The target is the copper chaperone PCu(A)C from Micrococcaceae.

Target sequence: MTLCGCSFTNPIGTGMKDSSSNGVHESSGNVRLQNILIVGESAEEPGRVLGTIINDGNKDLMLEITVAGEAERMLVRGRNSVRLESAGPLIFERAGADAGSVVPMTVTHAGGSFTVLVPVLDDSLPYYAPYMP

Starting nanobody, numbered sequentially along the chain: QVQLQESGGGLVQAGGSLRLSCAASGSDIELFTNGWYRQAPGKEREFVATIDPFDRTKYADSVKGRFTISRDNAKNTVYLQMNSLKPEDTAVYYCAVNVVSPRAKSGKYDYWGQGTQVTVSS

Predicted starting complex, target first:
Amino acid sequence: MTLCGCSFTNPIGTGMKDSSSNGVHESSGNVRLQNILIVGESAEEPGRVLGTIINDGNKDLMLEITVAGEAERMLVRGRNSVRLESAGPLIFERAGADAGSVVPMTVTHAGGSFTVLVPVLDDSLPYYAPYMP
Amino acid sequence: QVQLQESGGGLVQAGGSLRLSCAASGSDIELFTNGWYRQAPGKEREFVATIDPFDRTKYADSVKGRFTISRDNAKNTVYLQMNSLKPEDTAVYYCAVNVVSPRAKSGKYDYWGQGTQVTVSS
């Protein structure tokens, strides 16, 4: 079998990975945000959060995530992570910024609170189309 | 399963103080919103105080400045310090916790204690 075969040229896994690097990375204490972004069309339309939230500590953590004045809670087990693309969707009624802009997202946990500026993207990139709320 | 056991109730004179405790087992209550509610004879159960996983507190107007909710995570216990007690504070006090869904709205609780009687005499 020559090296230019099937799995070397199968871009699905690798192409989508590059596409998914449009989000922000941030950490505070034991909470690590990896490639966090929101897919949505405009500030007043729904927005779905994508990316991974990681708990680097041993204790389970309750997080409260706030976008555009709306708060949602999620539990992240110790030494574990939540991939928001595959978990139950984290959707805010308002994305809080138009696609192409950023929206503040506040993450609160027992150890503190921090705010990141999260890009809002729409489905102009094919990777995000399945996640549009 | 979460089990909640209240203690610290009793008879006290008006102006006095009591400290209620709610010991929990089966889950780490620090991860969830914990509340105190009370029910006087012939009345509906009413909200008294809550503390959420981020130590934010809320109080009913009738108890603000007199009651303090707190939590000792090492003991898995929630407290209600009740000062300047009045006869109208007479009720059975219940603790509660919501653990069913991290995304569920507060105000509906999955687990309740059996209650502890507080009687304030004039």

All structures and binding effects here are computed rather than measured, and may be mistaken.

## Trial 1

Is the combination of L31Y, F54Y and R56K affinity-enhancing, affinity-reducing or affinity-neutral?

Prediction: Strongly affinity-reducing. In the starting nanobody, our reference, Leu31 in CDR1 rests against target Asp60, Leu61 and Leu75. In CDR2, Phe54 lies against target Met62, Glu64, Thr108 and His109, while Arg56 forms a salt bridge with Glu64. The tyrosines add bulk and polarity, and lysine has a shorter reach than arginine. The variant has no reliable pose to show which matters, and the reference stays.

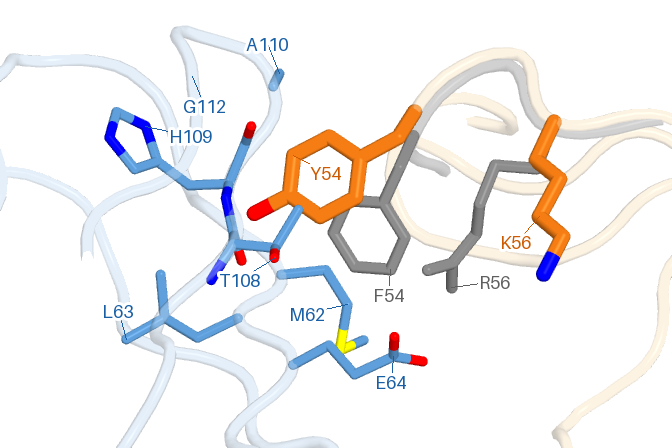
F54Y and R56K laid onto the reference pose near target Met62, Glu64 and His109, with old side chains gray, new ones orange and target residues blue. The close-ups each come from a single predicted structure, whose polar contacts are dashed; the text counts only contacts that most of the models share.

## Trial 2

What do L31K, P53Y and P102Q do to binding?

Prediction: They weaken it greatly. The nanobody's Pro53 touches target Met62, and its Pro102, in CDR3, touches target Arg73. Replacing both prolines may loosen two loops, while lysine puts a charge beside the target's leucines. No dependable pose emerges, and none of the three is kept.

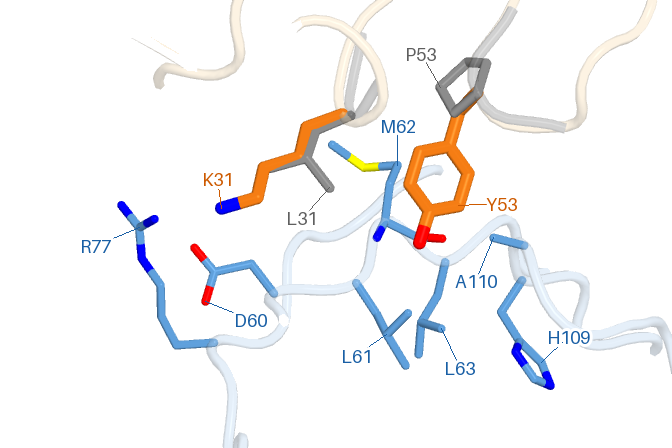
P53Y and L31K laid onto the reference pose, with target Asp60, Leu61 and Met62.

## Trial 3

How does binding shift, if at all, with A104S and S106Y?

Prediction: It shifts downward. Neither Ala104 nor Ser106 in CDR3 has a steady target contact in the reference, and the variant cannot be placed with confidence. The contacts do not explain this loss, and the reference stands.

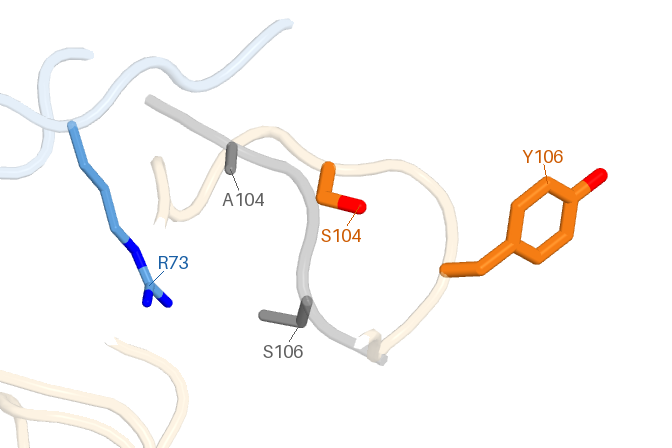
A104S and S106Y laid onto the reference pose, with target Arg73.

## Trial 4

Up, down or flat: how do L31F, P53G and F54I affect binding?

Prediction: Down. The nanobody's Pro53 and Phe54 both lean on target Met62. Glycine removes one ring and isoleucine replaces the other, while position 31 grows. The pose becomes uncertain, suggesting that shape matters here as well as hydrophobicity. The variant is dropped.

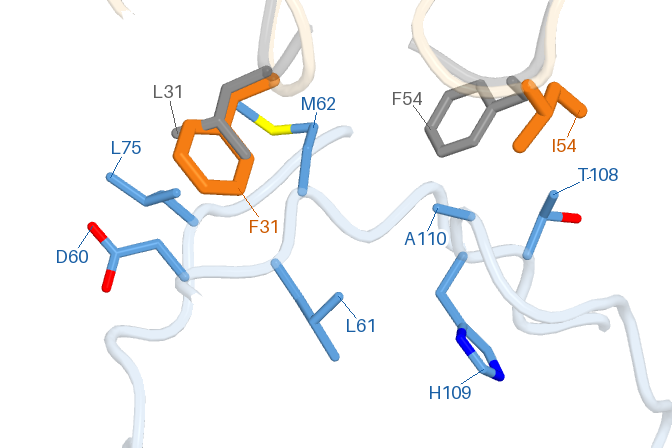
F54I and L31F laid onto the reference pose, with target Leu61, Met62, Leu75 and His109.

## Trial 5

Does pairing L31F with D52I enhance affinity, reduce it or leave it alone?

Prediction: It reduces affinity sharply. Asp52 in CDR2 forms a salt bridge with target Arg73, which isoleucine cannot do. That is a plausible cost, but L31F comes with it and the variant finds no convincing pose. The reference is unchanged.

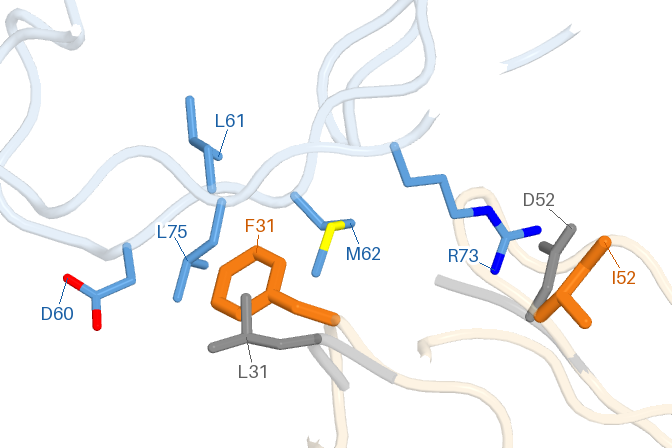
L31F and D52I laid onto the reference pose, with target Leu61, Arg73 and Leu75.

## Trial 6

What happens to binding with N98K and R103F?

Prediction: It weakens. In CDR3, Asn98 has no lasting target contact, while Arg103 hydrogen-bonds to the backbone of target Pro89. Phenylalanine cannot make that bond, but without a trustworthy pose its effect cannot be separated from that of the added lysine. Neither is retained.

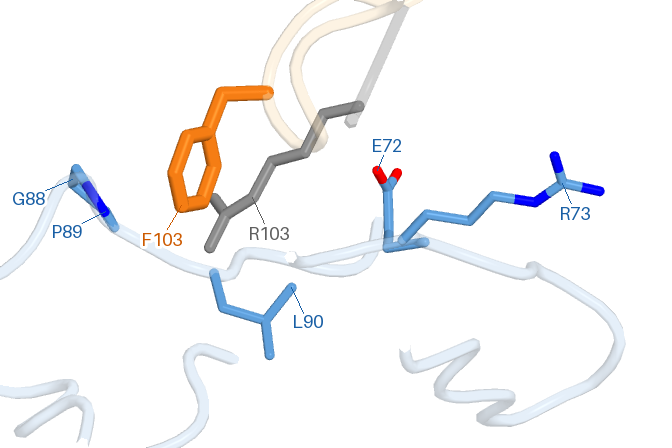
R103F laid onto the reference pose, with target Glu72, Pro89 and Leu90.

## Trial 7

Which way, if any, does binding move with F54Y and S106Y?

Prediction: It moves far downward, and the reference stays. The variant's placement is unresolved. Both trials containing F54Y fare badly, so a hydroxyl may fit poorly where the nanobody's Phe54 meets target Thr108 and His109. Neither trial isolates it, however.

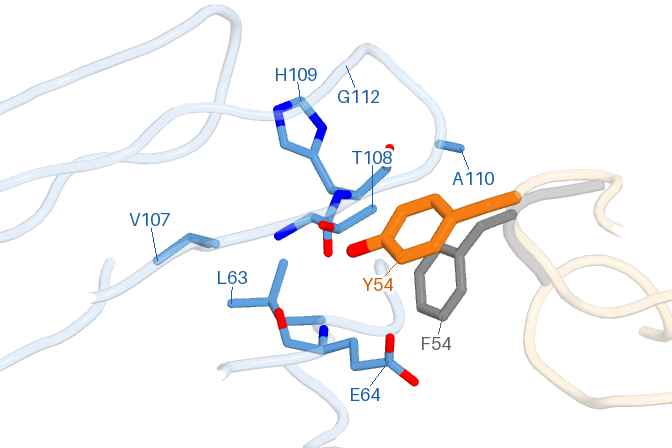
F54Y laid onto the reference pose, with target Glu64, Thr108 and His109.

## Trial 8

Is binding up, down or flat with D52P, P53R and F54W?

Prediction: Far down. This rewrites three consecutive CDR2 residues. It removes the acid paired with target Arg73, brings a positive charge toward that arginine, and enlarges the ring on target Met62. Any of these could account for the lack of a settled pose, and all are discarded.

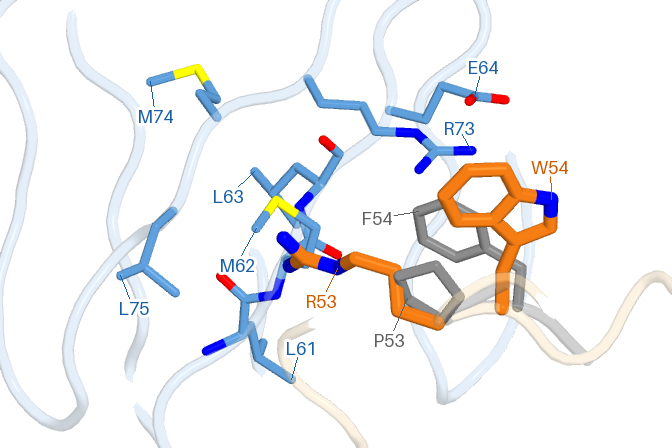
F54W and P53R laid onto the reference pose, with target Met62, Glu64 and Arg73.

## Trial 9

How would you categorise the effect of E30D, L31Y and R103L on affinity?

Prediction: Strongly affinity-reducing. Glu30 in CDR1 forms a salt bridge with target Lys59, and aspartate keeps the charge on a shorter arm. Tyrosine may crowd the spot the nanobody's Leu31 fills, and leucine gives up the hydrogen bond to target Pro89. No clear pose distinguishes these effects, and the reference remains.

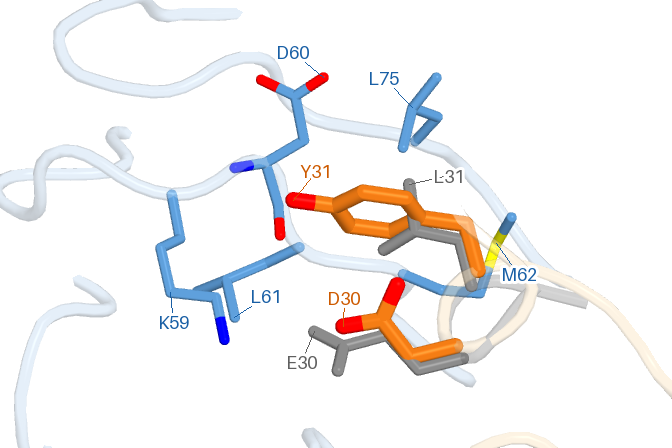
L31Y and E30D laid onto the reference pose, with target Lys59, Asp60, Leu61 and Leu75.

## Trial 10

What do P53M and F54H do to binding?

Prediction: They weaken it severely. Methionine is more flexible than proline, and histidine is smaller and more polar than phenylalanine. Together they may spoil the fit of CDR2 over target Met62, though the pose is too uncertain to tell. The pair is set aside.

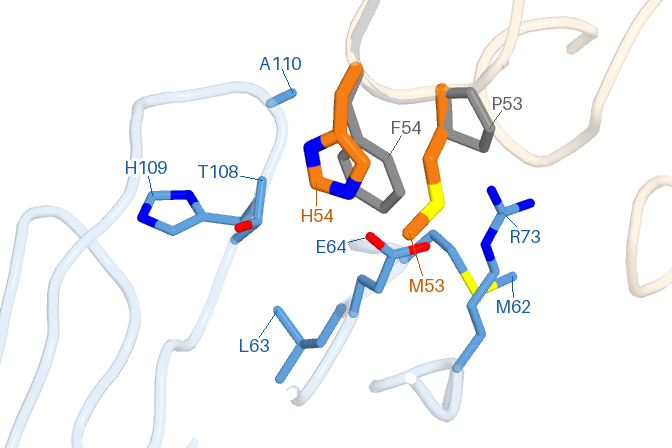
F54H and P53M laid onto the reference pose, with target Met62, Glu64 and His109.

## Trial 11

How, if at all, does binding shift with F32D and P53V?

Prediction: It shifts steeply downward. The nanobody's Phe32 and Pro53 both touch target Met62, so two contacts with that side chain are altered at once. With no credible pose, neither substitution can be blamed alone. The reference holds.

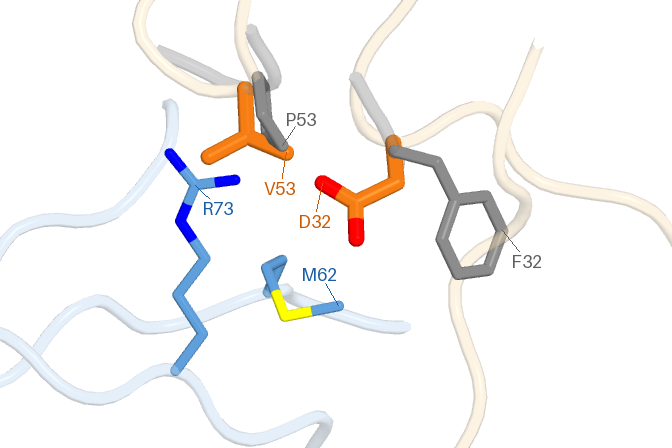
P53V and F32D laid onto the reference pose, with target Met62 and Arg73.

## Trial 12

Up, down or flat: where do L31W and R103L take binding?

Prediction: Far down. Tryptophan is much larger than the leucine that sits against target Leu61 and Leu75, and may not fit. R103L again removes the hydrogen bond to target Pro89. The variant has no well-defined pose and is not kept.

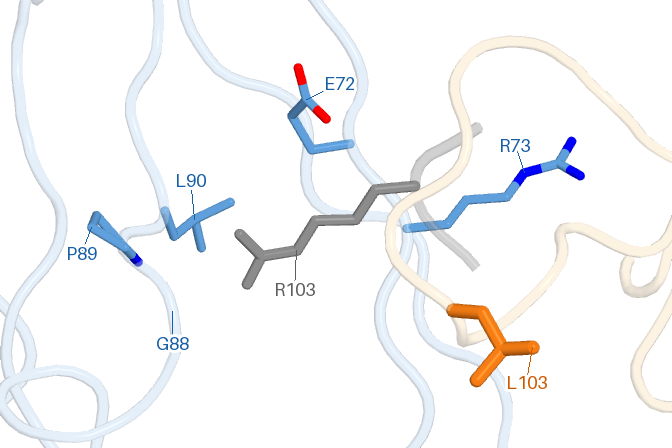
R103L laid onto the reference pose, with target Glu72, Pro89 and Leu90.

## Trial 13

Are D52G, R56P and R103S together affinity-enhancing, affinity-reducing or affinity-neutral?

Prediction: Strongly affinity-reducing. CDR2 loses the charges for both its salt bridges, to target Arg73 and Glu64, and serine at nanobody position 103 is far shorter than arginine. Losing that charge pairing may explain why no reliable pose is found. The reference is retained.

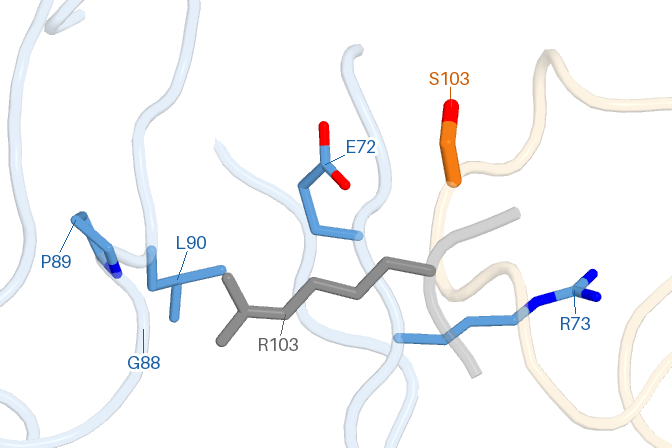
R103S, with target Glu72, Arg73, Pro89 and Leu90.

## Trial 14

What is the effect on binding of E30G, F32L and R103Y?

Prediction: It weakens greatly. Glycine cannot pair with target Lys59, leucine offers target Met62 less surface, and tyrosine replaces the arginine that reaches target Pro89. The variant's position is uncertain, leaving the cause open and the reference in place.

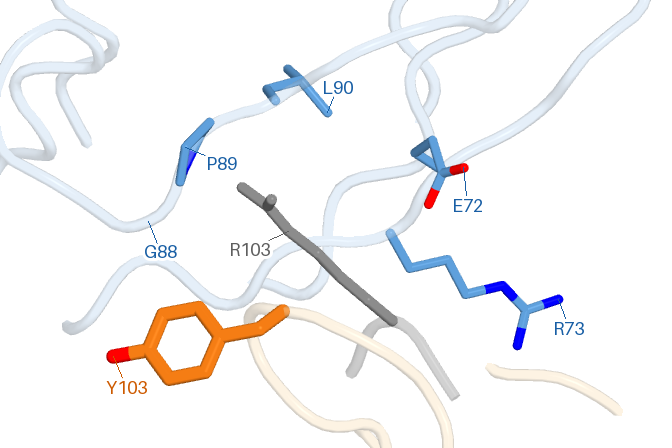
R103Y laid onto the reference pose, with target Gly88, Pro89 and Leu90.

## Trial 15

Does binding shift with L31Q, F54D and R56L, and if so, which way?

Prediction: It shifts downward. Two hydrophobic contact residues of the nanobody turn polar. The new Asp54 would also sit near target Glu64 just as the compensating charge of Arg56 is removed. Repulsion is plausible, but there is no firm pose to confirm it. The variant is dropped.

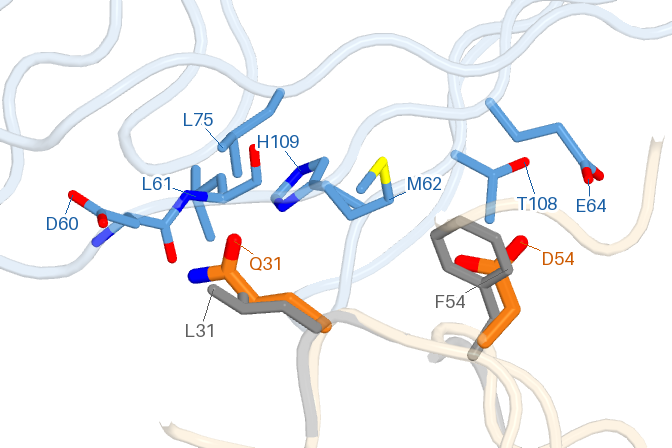
F54D and L31Q laid onto the reference pose, with target Leu61, Met62, Glu64 and Leu75.

## Trial 16

Do L31G, T33E and R103T send binding up, down or leave it flat?

Prediction: Far down. Thr33 in CDR1 hydrogen-bonds to target Arg73. Glutamate could suit that partner in charge but is longer, while glycine strips away Leu31's packing and threonine shortens nanobody position 103. No stable placement results, and the starting design remains the reference.

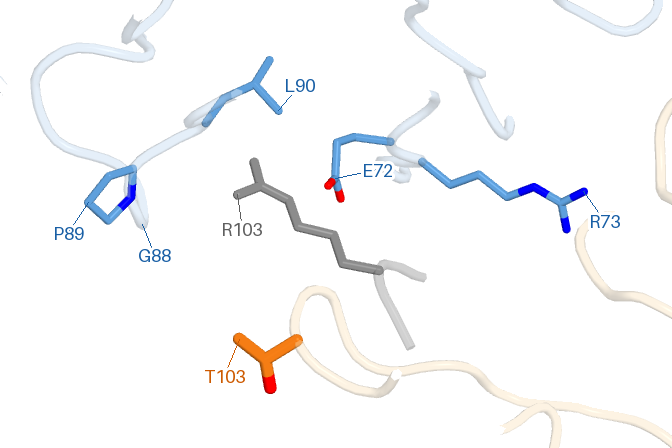
R103T laid onto the reference pose, with target Glu72, Pro89 and Leu90.

## Trial 17

Which category fits F32D, P102G and R103I: affinity-enhancing, affinity-reducing or affinity-neutral?

Prediction: Strongly affinity-enhancing. Where the nanobody's Pro102 touched target Arg73, Gly102 now makes a backbone-to-backbone hydrogen bond with target Leu75. The nanobody's Ala104 gains another with target Arg73, so CDR3 lies along this target strand. Ile103 trades the old hydrogen bond to target Pro89 for hydrophobic packing against target Met74 and Leu90.

The nanobody's Asp32 has no steady target contact, but its Val100 now meets target Met62 and Arg73. Glycine has the backbone NH that proline lacks and is more flexible, which may let the loop settle into this arrangement. That could also explain why earlier replacements of Arg103, all made beside Pro102, fare poorly.

No substitution is isolated, and F32D also appears in the losing trial 11. All three are carried forward in the new reference.

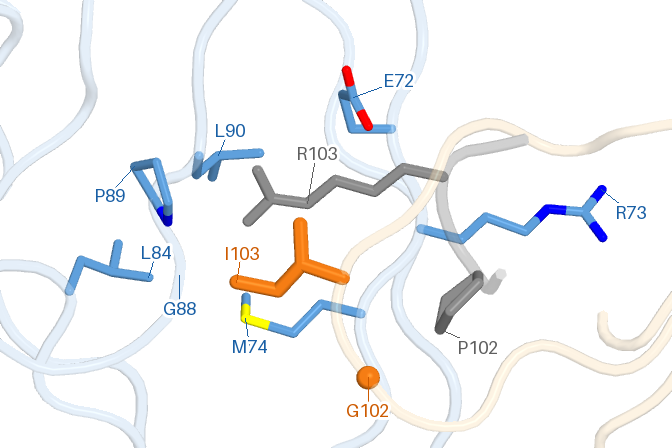
R103I and P102G, with the old binder laid onto the new pose near target Arg73, Met74, Pro89 and Leu90.

## Trial 18

What do E30S and S106Y do to binding?

Prediction: They strengthen it. In the reference, the nanobody's Ser106 now touches target Arg73. Tyr106 instead lies against the target loop at Gly88 and Pro89 and hydrogen-bonds to the Pro89 backbone. Ser30 gives up the salt bridge with target Lys59 and forms no steady contact in its place.

Nearby contacts adjust. The nanobody's Phe54 and Ala104 gain packing on target Arg73, and its Ile103 reaches target Glu72. Its Phe54 leaves target Leu63, its Val100 leaves target Arg73, and its Lys105 loses a salt bridge with target Glu70.

The tyrosine's contacts suggest it drives the gain, though the pair is tested only together. S106Y also appears in the losses of trials 3 and 7, so any benefit probably depends on the rearranged CDR3. Both substitutions are kept.

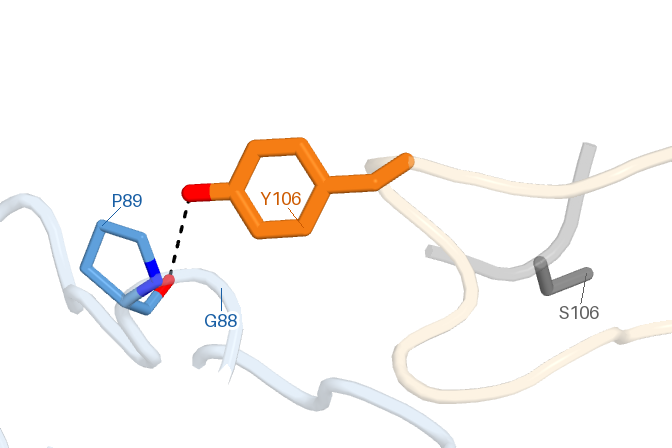
S106Y, with the old binder laid onto the new pose beside target Gly88 and Pro89.

## The final design

The best design comes from trial 18 and carries E30S, F32D, P102G, R103I and S106Y. It is predicted to bind far better than the start, with a confidently modelled interface.

Final sequence: QVQLQESGGGLVQAGGSLRLSCAASGSDISLDTNGWYRQAPGKEREFVATIDPFDRTKYADSVKGRFTISRDNAKNTVYLQMNSLKPEDTAVYYCAVNVVSGIAKYGKYDYWGQGTQVTVSS

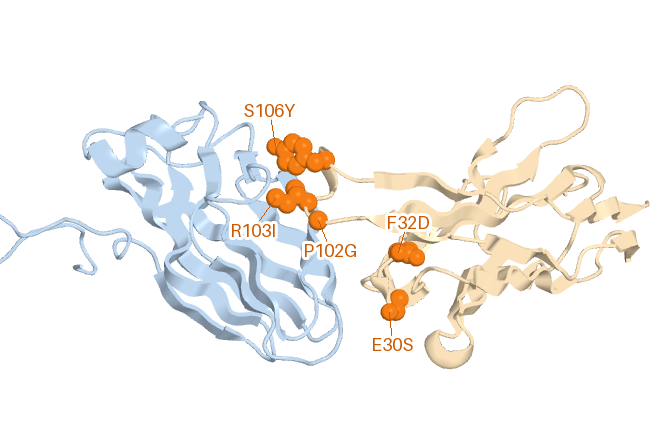
The whole final complex, with the target pale blue, the binder pale orange and the side chains that differ from the start as orange spheres.

## What this target wants

The predictions favor a CDR3 that pairs with the target's strand from Glu72 to Leu75, through backbone hydrogen bonds from nanobody Gly102, Ala104 and Lys105. They favor a flexible residue with a free NH at 102, a branched hydrophobe at 103 for target Met74 and Leu90, and, in that setting, tyrosine at 106 for target Gly88 and Pro89.

They also favor keeping nanobody Leu31 against target Leu61 and Leu75, and covering target Met62 with the nonpolar Pro53, Phe54 and Val100. Target Arg73 takes an acid at nanobody position 52 and a small hydrogen-bonding side chain at 33, while target Glu64 pairs with arginine at 56. The starting contacts of nanobody Glu30 and Phe32 appear dispensable in the final arrangement.

The predictions argue against resizing Leu31 or making it polar, disturbing Asp52, Pro53, Phe54 or Arg56, and replacing Arg103 while Pro102 remains. Every trial changes several residues, so these are patterns across combinations rather than rules established for single positions.